Student: The target is the histidine-containing phosphotransfer protein from Gossypium: MYFKDSTAFLETIEEAMKTIPIDSIIVDNILHQLKGSSASVGANKVLKEVNKITRQVLGKGNLEGTKASILKLRKEYDSFKAKLEPYFQANSVAQVK

The starting antibody Fv is: VH: QVQLKESGPGLVAPSQSLSITCTVSGFSLADAYVNWVRQPPGKGLEWLGMIYPDGDTYYNSALKSRLSISKDNSKSQVFLKMNSLHTDDTARYYCARDFFSLMQYWGQGTTLTVSS VL: DIQMTQSPASLSASVGETVTITCRASGNDDGDVAWYQQKQGKSPQLLVYYVDNLKDGVPSRFSGSGSGTQYSLKINSLQPEDFGSYYCQHNNGITDTFGGGTKLEIK

Computed backbone of the complex, before any changes:
């Protein structure tokens, strides 16, 4: 659940950041959902990068800084996924039954 | 312009249930995160819970068993229900729009008194 | 839920003074810490987000700081409009917790 949903959110924010001006309603929704989902599973490094992007959007940060933060977000997410997804998927399959 | 306004019964007896309505304008509830916060007289703020755009809800763990938050997007209304009231639930109740995970827009609040 | 222990509960100060309000979190989950101001009879207003970022329109005499479990709000050169109550808030992405508040009164 976390990795399926969060992968989709990450793809959406990566796409949304290509548009100028940025649609703040879309970005707010995606950042909010990533923050909530990452916090609920203890993905603290992912959460830290989500908070950095939020700060940049609210503080009118430059486009290059925001792109760098999105790349770091992807890297932290992929690292977390590679380490932990097998455990989440195993537990999810057991619970769905 | 973003606006929120709370309305409720004002006075309720102990053991009864509370229902407070937050009516919003200037934004769509289908896109919004809305929080409920209360403040007892002379005391601090207490977060009660939040409703997501998709209708998912999260609550203060100490109060979760007594709380229910729901909404009607077409009426631009968010509802707070609380069961098994007692005098300690006397407070001013606020709804607040969360934008970028921050409560940036607040209603003026409505007072609930729980008394026999 | 993370508990936020805010101190002092009340504080008397004169215009022109510098004051510091502190919050200690019961644990560190890398959540967001914000500060709100509430003037008498008014709704709370956001001052500081993500520990140390001022909301647009907030005077630069306000500053937030902290890391881990220890956070502070500093107000330099107090002005008459700064008196009121202040609350820290922890957000972990799912739930929020407010500190107990600090009532800042004119001496």
């Amino acid at each position: 659940m976390y990795f399926k949903d969060s992968t989709a959110f990450l793809e959406t924010i990566e796409e949304a950041m290509k548009t100028i001006p940025i649609d703040s309603i879309i970005v707010d929704n995606i950042l909010h959902q990533l923050k909530g989902s990452s916090a609920s599973v203890g993905a603290n490094k992912v959460l830290k990068e989500v908070n950095k992007i939020t700060r940049q959007v609210l503080g009118k940060g430059n486009l290059e800084g925001t792109k760098a933060s999105i790349l770091k977000l992807r890297k932290e997410y992929d690292s977390f996924k590679a380490k932990l997804e097998p455990y989440f998927q195993a537990n999810s399959v057991a619970q769905v039954k | 312009q973003v606006q929120l306004k709370e309305s409720g019964p004002g006075l309720v007896a102990p053991s009864q249930s509370l229902s407070i309505t937050c009516t919003v304008s200037g934004f769509s509830l289908a896109d919004a995160y809305v929080n409920w916060v209360r403040q007892p007289p002379g005391k601090g703020l207490e977060w009660l819970g939040m409703i997501y755009p998709d209708g998912d809800t999260y609550y203060n763990s100490a109060l979760k068993s007594r709380l229910s938050i729901s909404k009607d997007n077409s009426k631009s209304q968010v509802f707070l229900k609380m069961n098994s009231l007692h005098t300690d639930d006397t407070a001013r109740y606020y709804c607040a729009r969360d934008f970028f995970s921050l409560m940036q827009y607040w209603g003026q609040g409505t007072t609930l008194t729980v008394s026999s | 839920d993370i508990q936020m222990t805010q101190s002092p509960a009340s504080l008397s100060a004169s215009v022109g003074e510098t004051v510091t309000i502190t919050c200690r979190a019961s644990g560190n989950d890398d959540g967001d810490v914000a500060w709100y101001q509430q003037k008498q009879g008014k709704s709370p207003q956001l001052l500081v987000y993500y520990v140390d970022n001022l909301k647009d329109g907030v005077p630069s005499r306000f500053s937030g700081s902290g890391s881990g479990t220890q956070y502070s709000l500093k107000i330099n050169s107090l002005q008459p409009e700064d008196f009121g109550s202040y609350y820290c808030q922890h957000n972990n992405g799912i739930t929020d917790t407010f500190g107990g508040g600090t009532k800042l009164e004119i001496k």

Tutor: All structures and binding effects here come from computer prediction, with none measured in a laboratory.

Student: Numbering sequentially along each chain, what does light Y50W do?

Tutor: Predicted binding is weaker, so the starting design remains the baseline. Light Y50, in CDR-L2, rests against target R55. With tryptophan, the complex has no reliable pose. The larger ring may be awkward in this setting, but there are no contacts to confirm that.

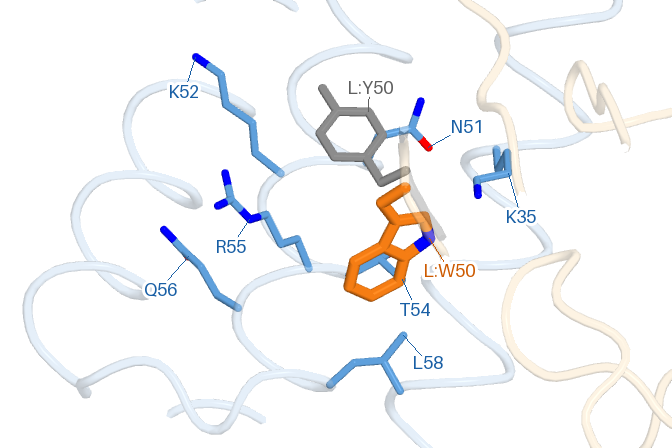
Light Y50W overlaid on the baseline pose near target N51, T54 and R55, with the old side chain gray, the new one orange and target residues blue. Here and below, any dashes link polar atoms that lie close in one sampled model; only those that persist from model to model count as bonds in the text.

Student: And heavy Y33Q?

Tutor: This mutant is inferior by the score and is dropped. In CDR-H1, the tyrosine hydrogen-bonds to target N29 and lies against target H32. Glutamine can also form hydrogen bonds, yet its placement is uncertain, which suggests the aromatic ring matters.

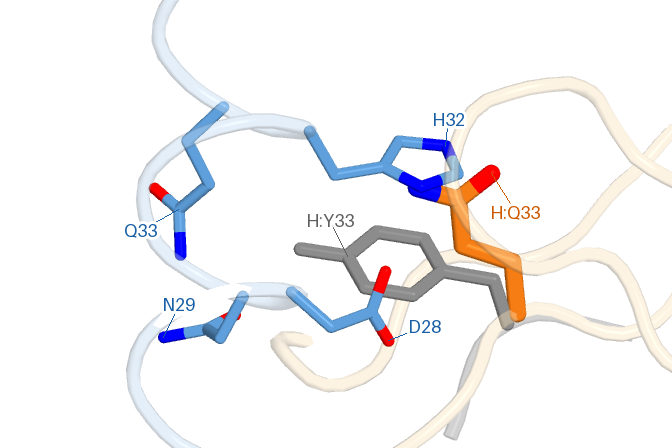
Heavy Y33Q overlaid on the baseline pose near target N29 and H32.

Student: What about heavy S101L, in CDR-H3?

Tutor: The score is about level, and the baseline stays. Serine only grazes target D28, H32 and K35, whereas leucine packs against the latter two. Light D32 also gains a hydrogen bond to target N51. The added contacts bring no clear benefit.

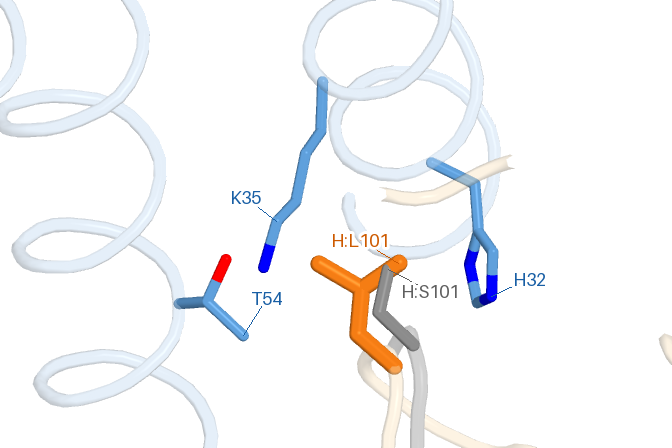
Heavy S101L with target H32, K35 and T54.

Student: How does its neighbor fare with heavy F100M?

Tutor: It has weaker predicted binding, so phenylalanine stays. Heavy F100 nestles among target S24, V27, D28, L31, T54, V57 and L58, and its backbone hydrogen-bonds to target D28. The methionine mutant yields no dependable pose. A rigid ring probably fills this largely hydrophobic patch better than a flexible chain.

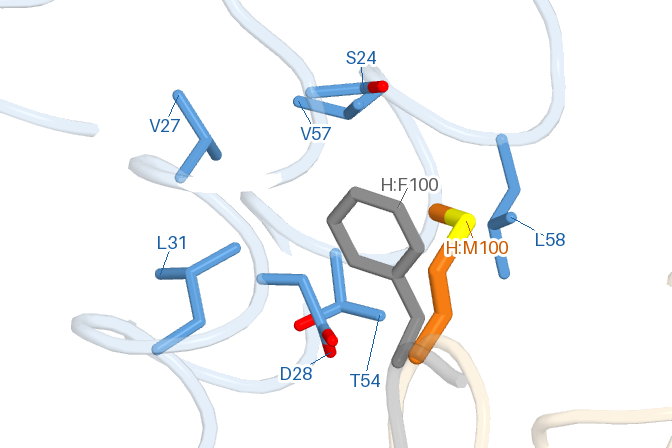
Heavy F100M overlaid on the baseline pose among target V27, L31, T54, V57 and L58.

Student: What happens with heavy D98E?

Tutor: It is superior by the score and becomes the baseline. This CDR-H3 aspartate just brushes target D28 and H32. Glutamate hydrogen-bonds to that histidine, and heavy Y52 now packs against it too. The extra methylene seems to give the carboxylate the reach it needs.

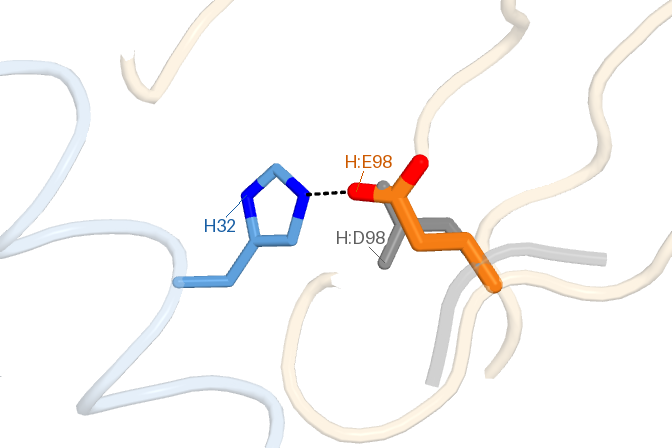
Heavy D98E with target H32.

Student: What does heavy Y52W do there?

Tutor: Predicted binding is much weaker, and the mutation is discarded. The CDR-H2 tyrosine leans on target H32, but with tryptophan the complex cannot be placed with confidence. Crowding around the histidine is a plausible cause.

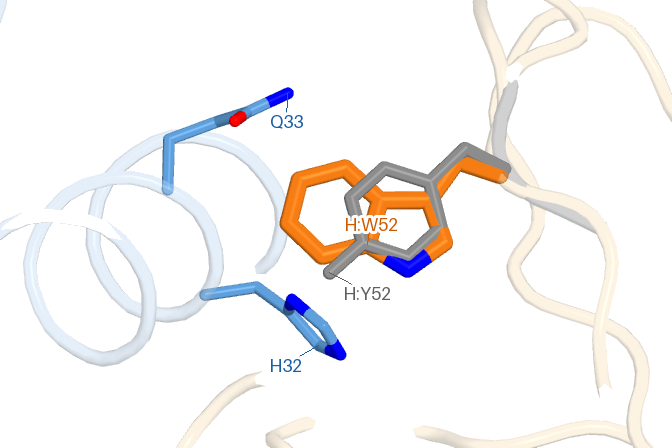
Heavy Y52W overlaid on the baseline pose near target H32 and Q33.

Student: And light G31D, in CDR-L1?

Tutor: Stronger predicted binding makes this the new baseline. Glycine has no lasting contact with the target, and aspartate only skims target R55, while light N91 loses a hydrogen bond to target K35. The contacts hardly explain the gain, though a negative charge may suit the nearby arginine.

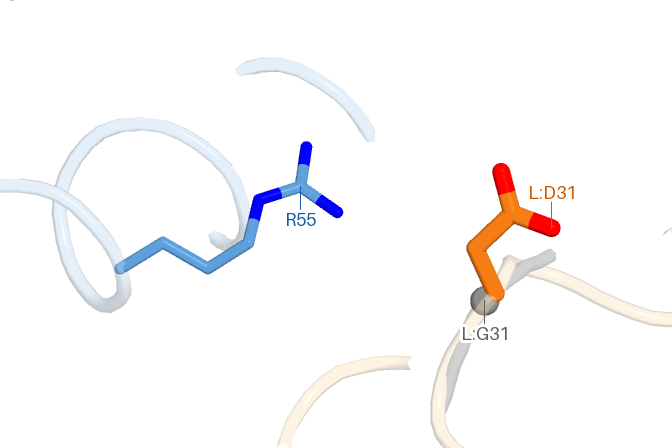
Light G31D with target R55.

Student: What about light D32K, one position along?

Tutor: By the score it is far inferior, so aspartate stays. Light D32 forms a salt bridge with target K35, and the lysine mutant has no trustworthy pose. Reversing the charge probably turns attraction into repulsion.

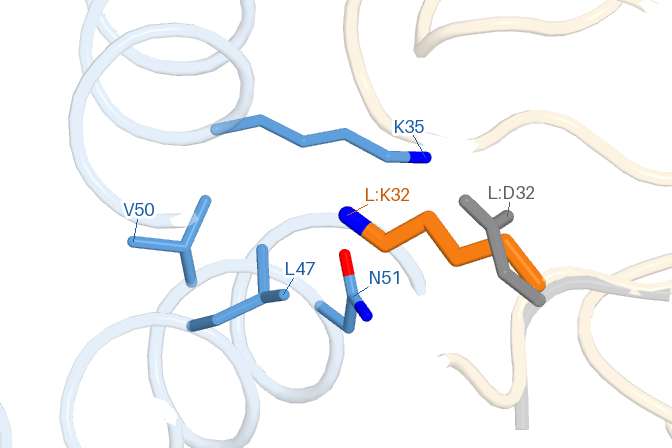
Light D32K overlaid on the baseline pose near target K35 and N51.

Student: How does heavy Y33Q fare on the current baseline?

Tutor: It is far inferior by the score and is dropped again. Here the tyrosine hydrogen-bonds to target N29 and packs against both target N29 and H32. Glutamine once more leaves the pose unresolved, strengthening the inference that a polar group alone cannot replace the ring.

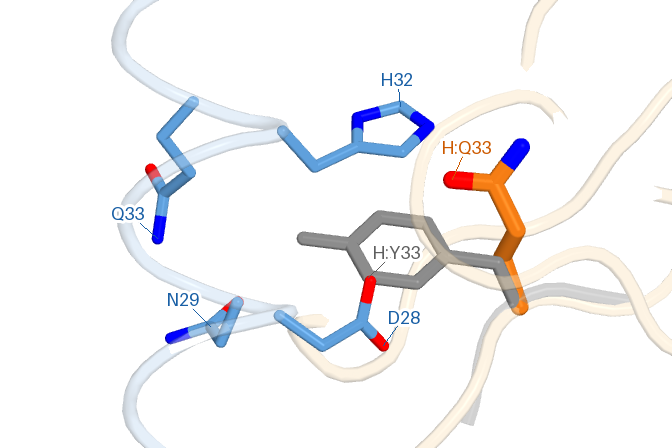
Heavy Y33Q overlaid on the baseline pose beside target D28, N29, H32 and Q33.

Student: What comes of light I94R, in CDR-L3?

Tutor: Predicted binding is much stronger, and the mutation joins the baseline. Isoleucine makes glancing contact with target G36 and S40, while arginine lies against target G36. Packing also appears between heavy E98 and target H32, heavy S101 and target K35, and heavy L102 and target L58. Glycine leaves the helix surface exposed, so a long, flexible side chain may settle there and help seat the whole Fv.

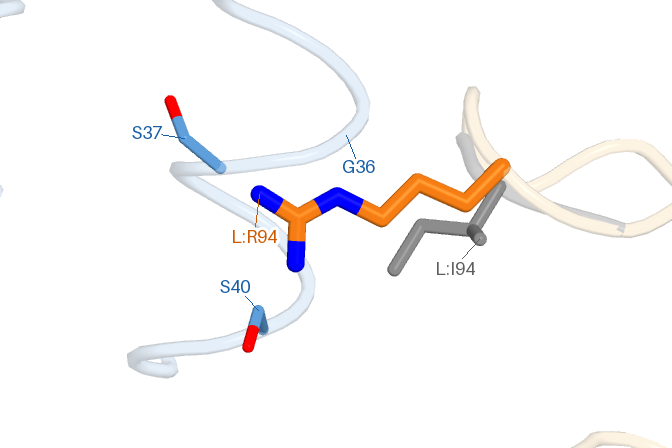
Light I94R with target G36, S37 and S40.

Student: What does light Y50W do in this background?

Tutor: Predicted binding is essentially unchanged, and tyrosine stays. It now hydrogen-bonds to target N51 and packs against target N51, T54 and R55. Tryptophan keeps only the packing with target N51 and R55. The same mutation weakened predicted binding in the starting design, so its cost appears to depend on the rest of the interface.

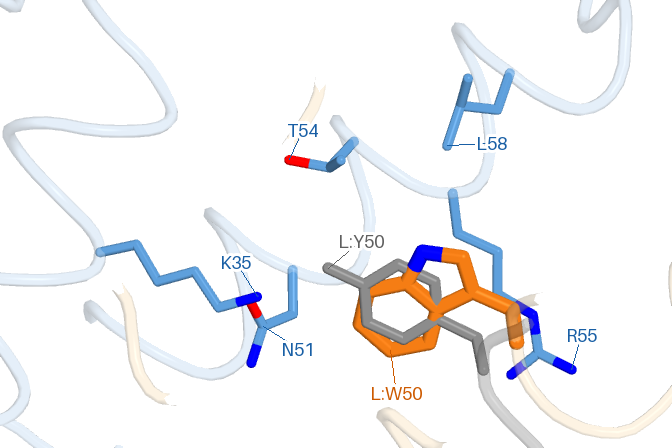
Light Y50W with target N51, T54 and R55.

Student: And light Y49N, in the framework?

Tutor: The mutant ties with the baseline by the score and is not kept. Tyrosine rests on target L58, which asparagine scarcely reaches. Light D30 loses its packing with target K48, and both light D30 and light Y50 lose hydrogen bonds to target N51. These contacts seem dispensable here.

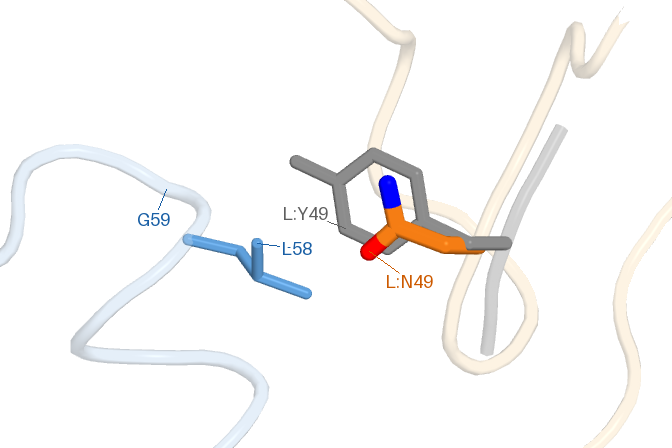
Light Y49N with target L58 and G59.

Student: What about light D52E?

Tutor: The score hardly moves, so the baseline stands. Neither acid makes steady contact with the target from this CDR-L2 position, so extra length presumably has nothing to reach.

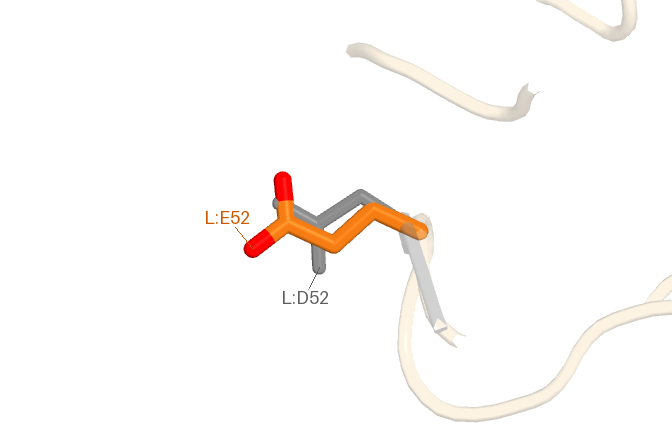
Light D52E, with no target residue close enough to draw.

Student: How about light N92T?

Tutor: Predicted binding is about the same, and asparagine is retained. Both side chains sit in CDR-L3, lightly touching target K35, G36 and A39. Light N91 gains a hydrogen bond to target K35, with no evident advantage.

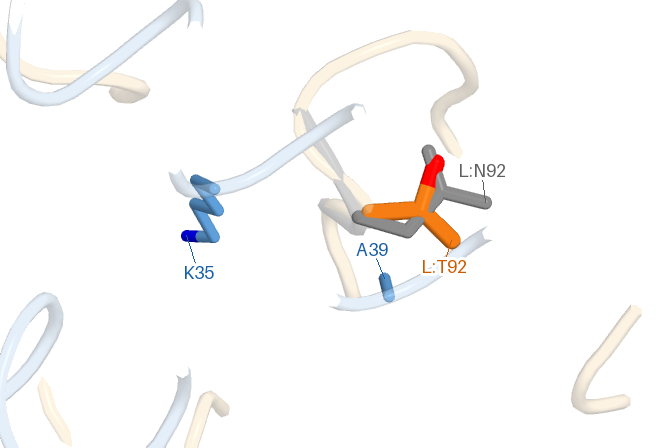
Light N92T with target K35 and A39.

Student: And light R94F?

Tutor: That is far inferior by the score, so arginine stays. Both residues pack against target G36. Light D30 trades packing with target K48 for target L47, and its hydrogen bond to target N51 shifts to a backbone one, while light Y50 loses its bond to target N51. Similar losses cost little with light Y49N, so the contacts do not explain this drop. Since arginine outdoes both isoleucine and phenylalanine, its charge or flexibility may be what counts.

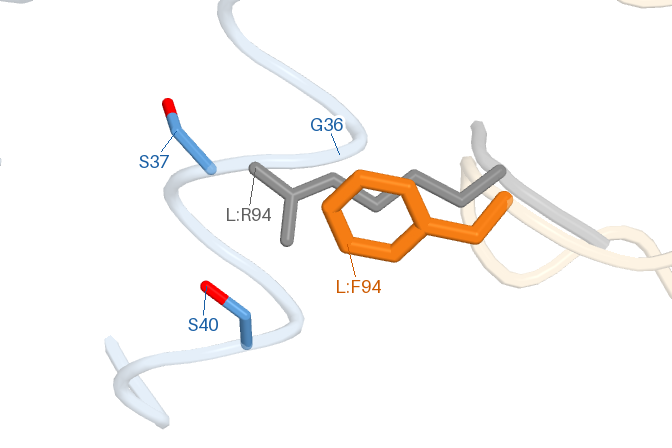
Light R94F with target G36, S37 and S40.

Student: Which design is best overall?

Tutor: The one carrying heavy D98E and light G31D/I94R. It is far superior to the start by the score, and its interface is confidently predicted. Its sequence is: VH: QVQLKESGPGLVAPSQSLSITCTVSGFSLADAYVNWVRQPPGKGLEWLGMIYPDGDTYYNSALKSRLSISKDNSKSQVFLKMNSLHTDDTARYYCAREFFSLMQYWGQGTTLTVSS VL: DIQMTQSPASLSASVGETVTITCRASGNDDDDVAWYQQKQGKSPQLLVYYVDNLKDGVPSRFSGSGSGTQYSLKINSLQPEDFGSYYCQHNNGRTDTFGGGTKLEIK

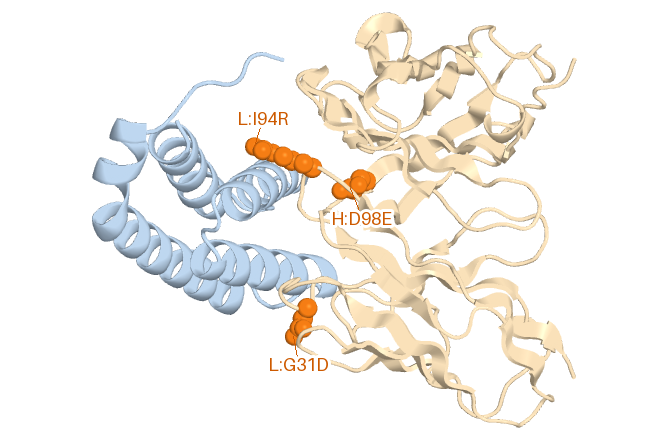
The final complex, with the target pale blue, the binder pale orange and side chains that differ from the start as orange spheres.

Student: What does this target want from a binder?

Tutor: The predictions favor phenylalanine at heavy 100, filling the helical patch around target V27, L31, V57 and L58. Around target N29 and H32, they favor tyrosines at heavy 33 and 52, with glutamate at heavy 98 reaching the histidine. On the light chain, they favor aspartate at 32 opposite target K35, aspartate at 31 near target R55, and arginine at 94 against target G36.

They disfavor giving up the rings at heavy 33 and 100, enlarging heavy 52, a positive charge at light 32, and the hydrophobic residues tried at light 94. Tryptophan at light 50 is neutral at best. Heavy 101 and light 49, 52 and 92 each tolerate the substitution tried, with no predicted gain.